# Reshaping a nanobody loop against a DUF721 protein

The target was a DUF721 domain-containing protein from the bacterial family Comamonadaceae, and the sequence used here may represent just one domain of it. The binding site had two parts. One was a largely hydrophobic stretch running from a helix through a short loop into another helix, and the other was a helical face mixing polar and nonpolar side chains.

Target sequence: MKPRHQHQFSLLQASENNPSLAQLMARQKASSVRLQAIEGLIPPMLRPLVKGGPFEDGAWCLMLSNNTTAAKMRQLLPIFEEKLRACGLEVKSIRLKVNRQI

Starting nanobody sequence: QVQLVETGGGLVQTGGSLRLSCKASGRSFSLLTMGWFRQAPGKERDFVAKITGKGGSTTYADSVKGRFTISRDNASNMVYLLMNNLKPEDTAVYYCAAAYLGFFDQPNDGWYNYWGQGTQVTVSS

Residues are numbered sequentially along each chain, without an antibody numbering scheme. On the target, the hydrophobic stretch ran from Gly40 to Arg47, with Ile42 and Pro43 forming the loop, while the helical face displayed Lys72, Gln75, Leu76 and Ile79. The starting nanobody reached both parts through its third binding loop, CDR3.

All structures and outcomes here came from computer predictions, and none from a laboratory measurement. Each design was built from the best one so far, called the working design, and compared with it.

## CDR3 across the two parts of the site

The first design combined the CDR3 replacements p.Leu101Tyr and p.Gly110Asn, and the calculation strongly disfavored it. In the starting complex, the binder's Leu101 had rested against the target's Pro43, Lys72 and Gln75, while its Gly110 made a backbone-to-backbone hydrogen bond with the target's Met45. The variant could not be placed reliably on the target, so its contacts were unknown. A bulky ring might have crowded the first spot, or losing glycine's flexibility might have strained the second.

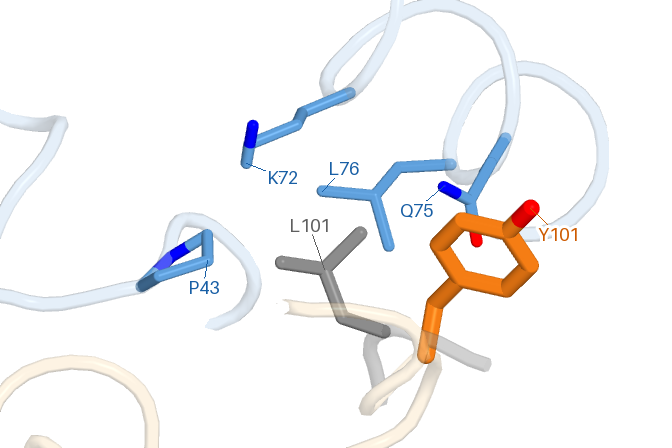
The p.Leu101Tyr variant laid onto the earlier design's pose near target Pro43, Lys72, Gln75 and Leu76, with the old side chain gray, the new one orange and target residues blue. Dashes in these pictures mark polar contacts in a single prediction; the description keeps to bonds found in a majority of the models.

On its own, p.Leu101Ile was predicted to impair binding. Isoleucine still reached the target's Pro43 and Lys72, but it exchanged the Gln75 contact for one with Leu76. The two side chains are equally large and similarly hydrophobic, but isoleucine branches closer to the backbone, which suggested that shape mattered here.

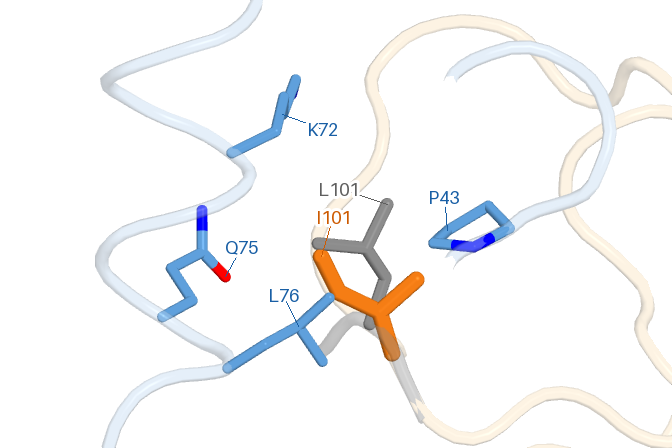
Close-up of p.Leu101Ile with target Pro43, Lys72, Gln75 and Leu76.

Pairing p.Phe103Arg with p.Asn113Met, both in CDR3, was expected to reduce affinity sharply. The backbone of the binder's Phe103 had hydrogen-bonded to the target's Gln75, and Asn113 had bonded to the target backbone at Gly40, Leu41 and Ile42. No dependable binding pose emerged for the variant. Methionine lacks the amide that lets asparagine make such bonds, a plausible cause, although the new arginine could also have contributed.

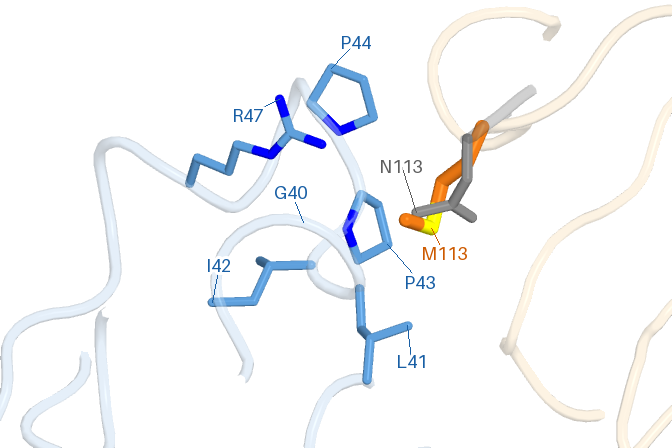
Close-up of p.Asn113Met with the target stretch from Gly40 to Pro44, and Arg47.

The design carrying p.Tyr100Phe and p.Asn108Asp was predicted to be very harmful to binding. Originally the binder's Tyr100 lay against the target's Leu41 and Ile79, and its Asn108 against Met45. With both changed, the model could not settle on a pose. One replacement removed a hydroxyl and the other put a negative charge beside a nonpolar side chain, but their effects could not be separated.

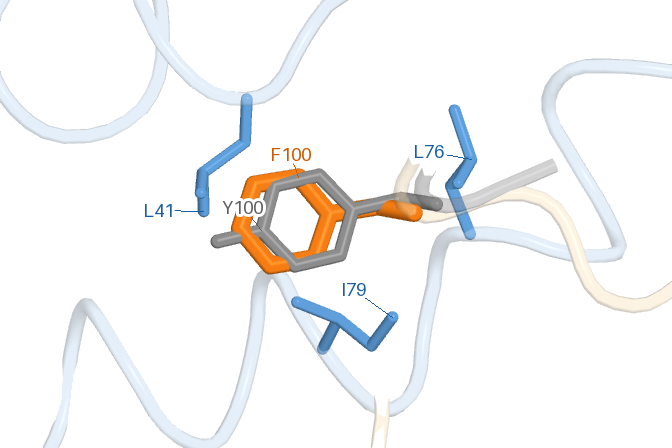
Close-up of p.Tyr100Phe with target Leu41, Leu76 and Ile79.

## Along the Lys72 to Ile79 helix

The single replacement p.Phe103Tyr was predicted to be harmless, though it brought no gain. The binder's hydrogen bond to the target's Gln75 survived, as might be expected of a bond made by the backbone. The added hydroxyl found no evident partner, and the working design kept phenylalanine.

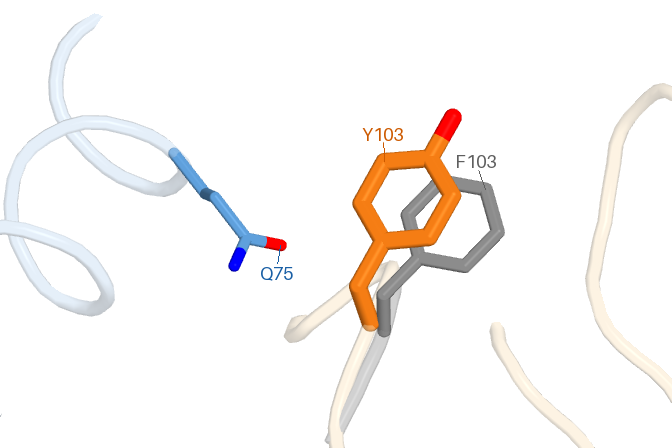
Close-up of p.Phe103Tyr with target Gln75.

The calculation disfavored p.Leu101Arg. Arginine lay against the target's Gln75 and Leu76 but gave up leucine's contacts with Pro43 and Lys72. Nearby, the binder's Gly102 lost its backbone hydrogen bond to Gln75, and new contact between Phe103 and Gln75 apparently did not compensate. A long, positive side chain probably suited a spot between a proline and a lysine less well than compact leucine did.

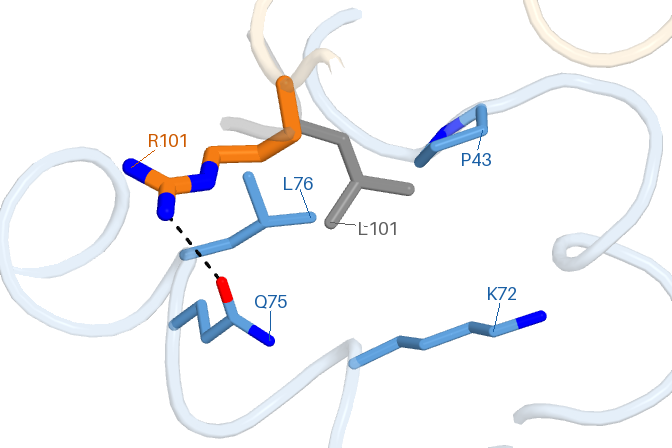
Close-up of p.Leu101Arg with target Pro43, Lys72, Gln75 and Leu76.

A large drop in affinity was expected when p.Tyr100Ile was joined by p.Tyr112Gln, further along CDR3. The binder's Tyr100 had covered the target's Leu41 and Ile79, whereas Tyr112 only grazed Pro44. This variant had no trustworthy pose from which to read new contacts. Removing both aromatic rings might have cost hydrophobic contact or support for the loop's own shape, and either change could have been responsible.

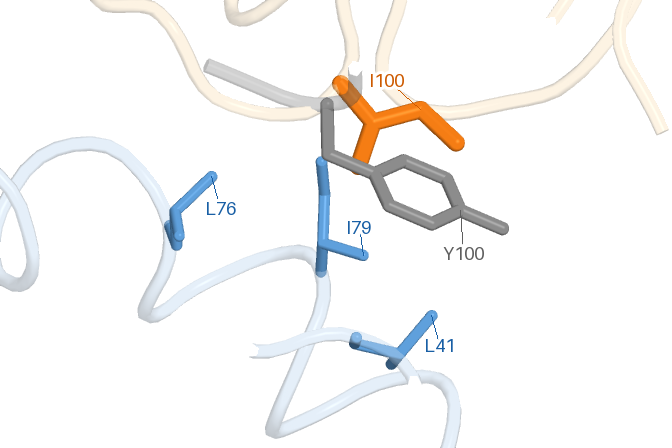
Close-up of p.Tyr100Ile with target Leu41, Leu76 and Ile79.

The replacement p.Gly102Arg was expected to enhance affinity. Arginine kept the backbone hydrogen bond that glycine had made to the target's Gln75, and the neighboring binder residue, Phe103, now settled against Gln75 too. The arginine side chain showed no clear target contact of its own, so the benefit may have been indirect, perhaps through a less flexible loop. This became the working design.

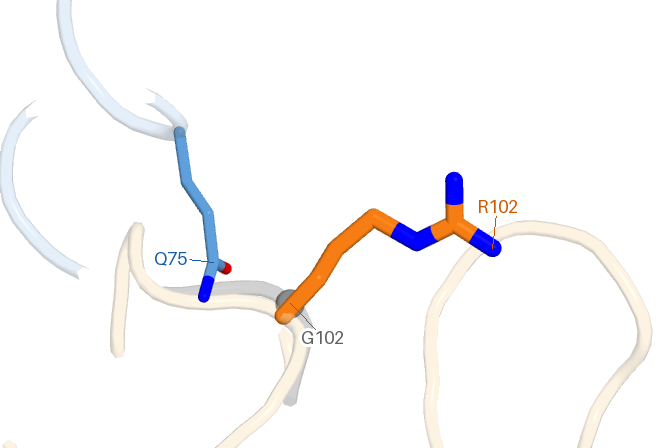
Close-up of p.Gly102Arg with target Gln75.

## Between Gln75 and Met45

Together, p.Phe103Ala and p.Gly110Asp were predicted to impair binding severely. At binder position 103, both the hydrogen bond and the close contact with the target's Gln75 disappeared, leaving alanine just brushing Lys72 and Gln75. Asp110 preserved the backbone bond to the target's Met45 and added contact with that residue. The visible losses pointed toward the missing ring, which may have held the backbone in place, but a cost from the new charge could not be excluded.

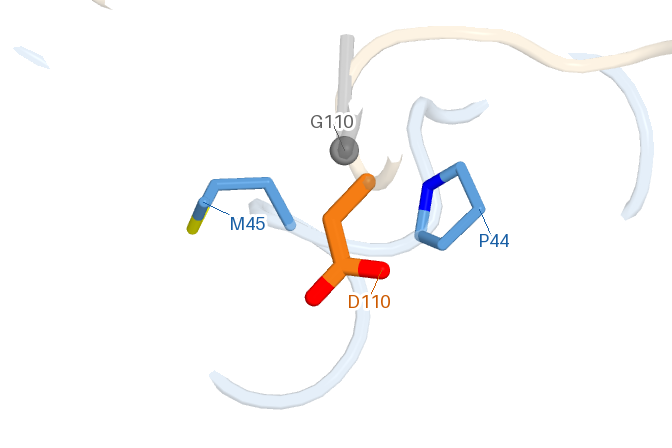
Close-up of p.Gly110Asp with target Pro44 and Met45.

The combination of p.Arg102Asn and p.Gly110Lys was disfavored by the calculation. Both binder positions kept their backbone hydrogen bonds, to the target's Gln75 and Met45 respectively, and lysine also leaned against Met45. Yet the binder's unchanged Phe103 lost both its bond and its close contact with Gln75. One or both replacements seemed to have shifted the loop, a reminder that the consequences of a change can appear at another residue.

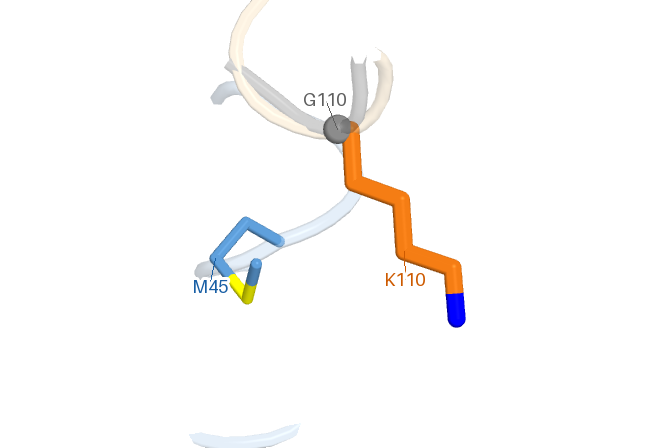
Close-up of p.Gly110Lys with target Met45.

## CDR1 and the Leu41 and Ile79 patch

In CDR1, p.Arg27Val left predicted affinity about where it was. Neither arginine nor valine made lasting contact with the target, which probably explained why so great a change in size and charge mattered so little. The replacement was not carried forward.

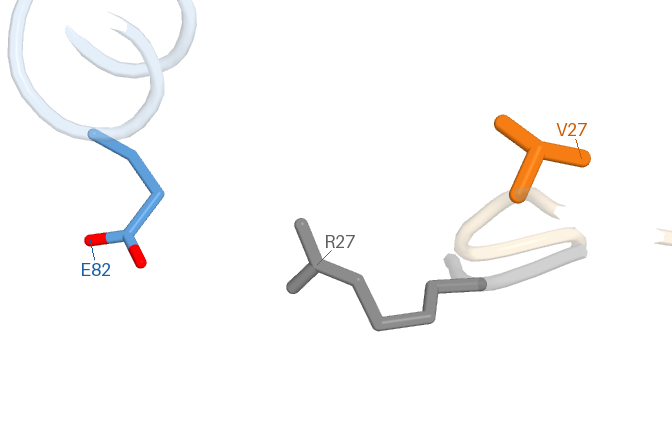
Close-up of p.Arg27Val with target Glu82.

Back in CDR3, p.Tyr100Leu was predicted to be neutral. Leucine met the target's Leu41 and Ile79 just as tyrosine had, suggesting that this nonpolar patch needed neither a hydroxyl nor an aromatic ring. That cast some suspicion on the partner replacements in the earlier phenylalanine and isoleucine designs, although neither of those side chains was tested alone. Tyr100 stayed in the working design.

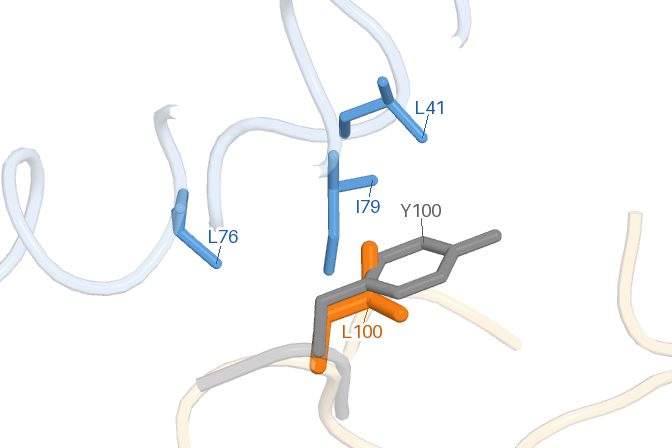
Close-up of p.Tyr100Leu with target Leu41, Leu76 and Ile79.

## Around Met45 and the Gln75 side of the loop

The CDR3 pair p.Ala99Thr and p.Trp111Met was predicted to improve binding. The binder's Trp111 had spanned the target's Pro43, Met45, Leu46 and Lys72, and methionine kept all of these except Pro43. Meanwhile Thr99 lightly touched Pro43, where alanine had made no persistent target contact. Flexible methionine may have fitted this mostly nonpolar surface more comfortably than a rigid ring, but neither replacement could be credited alone. Both entered the working design.

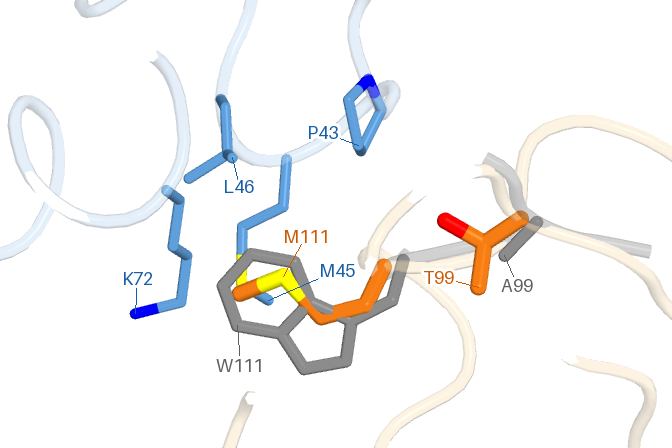
Close-up of p.Trp111Met and p.Ala99Thr with target Pro43, Met45, Leu46 and Lys72.

The calculation was indifferent to p.Tyr112Phe. With or without its hydroxyl, the binder's ring only skimmed the target's Pro44, so the hydroxyl appeared dispensable. Whether the ring itself was needed remained open, and tyrosine was retained.

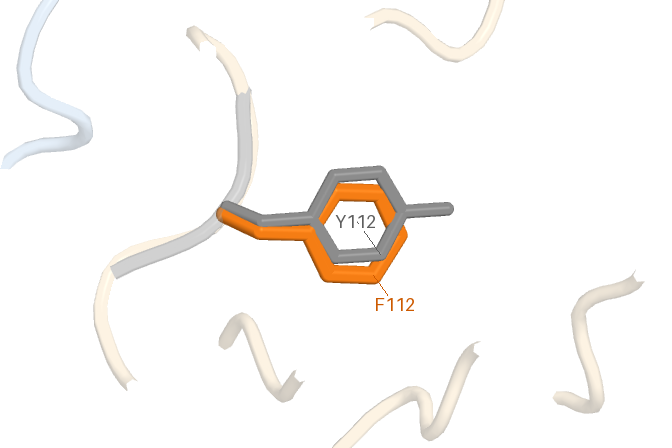
Close-up of p.Tyr112Phe, with no target residue near enough to be drawn.

Another CDR3 replacement, p.Gln106Asp, was predicted to be helpful. Glutamine had made no regular contact with the target, and aspartate came only into glancing contact with Met45, too little to explain the result. The negative charge might have complemented the target's nearby Lys72, though no salt bridge was seen. Asp106 joined the working design.

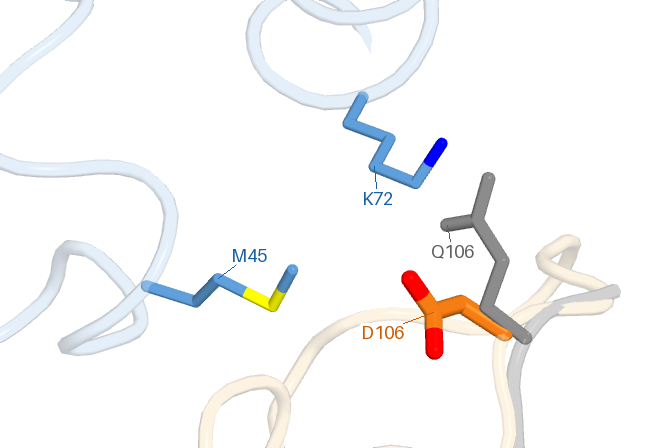
Close-up of p.Gln106Asp with target Met45 and Lys72.

Introducing p.Arg102Tyr with p.Asp106Met was expected to reduce affinity greatly. The binder's Tyr102 kept the backbone hydrogen bond to the target's Gln75 and added close contact with it, while Met106 lost aspartate's faint touch on Met45. These small differences did not account for so large an effect. Both replacements exchanged a previously favored charged residue for an uncharged one, so altered electrostatics or loop shape were possible causes.

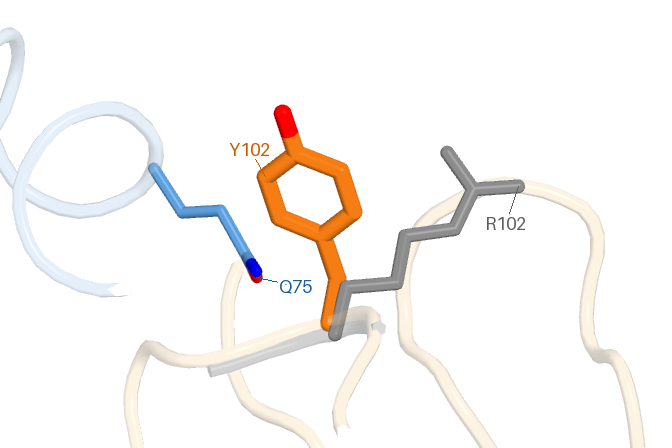
Close-up of p.Arg102Tyr with target Gln75.

## The whole interface

The best design overall carried p.Ala99Thr, p.Gly102Arg, p.Gln106Asp and p.Trp111Met. It was strongly favored over the starting nanobody by the calculation, and its interface was predicted with confidence.

Final nanobody sequence: QVQLVETGGGLVQTGGSLRLSCKASGRSFSLLTMGWFRQAPGKERDFVAKITGKGGSTTYADSVKGRFTISRDNASNMVYLLMNNLKPEDTAVYYCAATYLRFFDDPNDGMYNYWGQGTQVTVSS

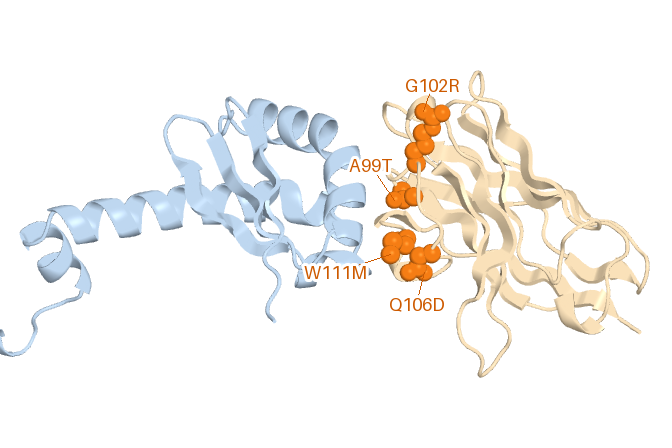
The whole final complex, with the target pale blue, the binder pale orange and the side chains that differ from the start shown as orange spheres.

Against this target, the predictions favored a CDR3 that combined nonpolar contact with hydrogen bonds involving the backbone. Binder position 101 preferred leucine, which in the final complex bridged the target's Pro43, Lys72, Gln75 and Leu76. Position 100 accepted tyrosine or leucine over Ile79, and methionine at 111, introduced with Thr99, covered Met45, Leu46 and Lys72.

The target's Gln75 was held by the backbones of binder residues 102 and 103, with arginine favored at the first and either phenylalanine or tyrosine suiting the second. The binder's Asn108 and Gly110 met Met45, its Asn113 bonded to the target backbone from Gly40 to Ile42, and aspartate was favored at the interface's edge at 106.

The predictions argued most directly against isoleucine or arginine at binder position 101. They also gave reason for caution about removing the rings at 103 and 112 or replacing Asn108, Gly110 or Asn113, although that evidence came only from paired replacements. Extra contact was not enough in itself, since several designs gained some and were still predicted to bind less well.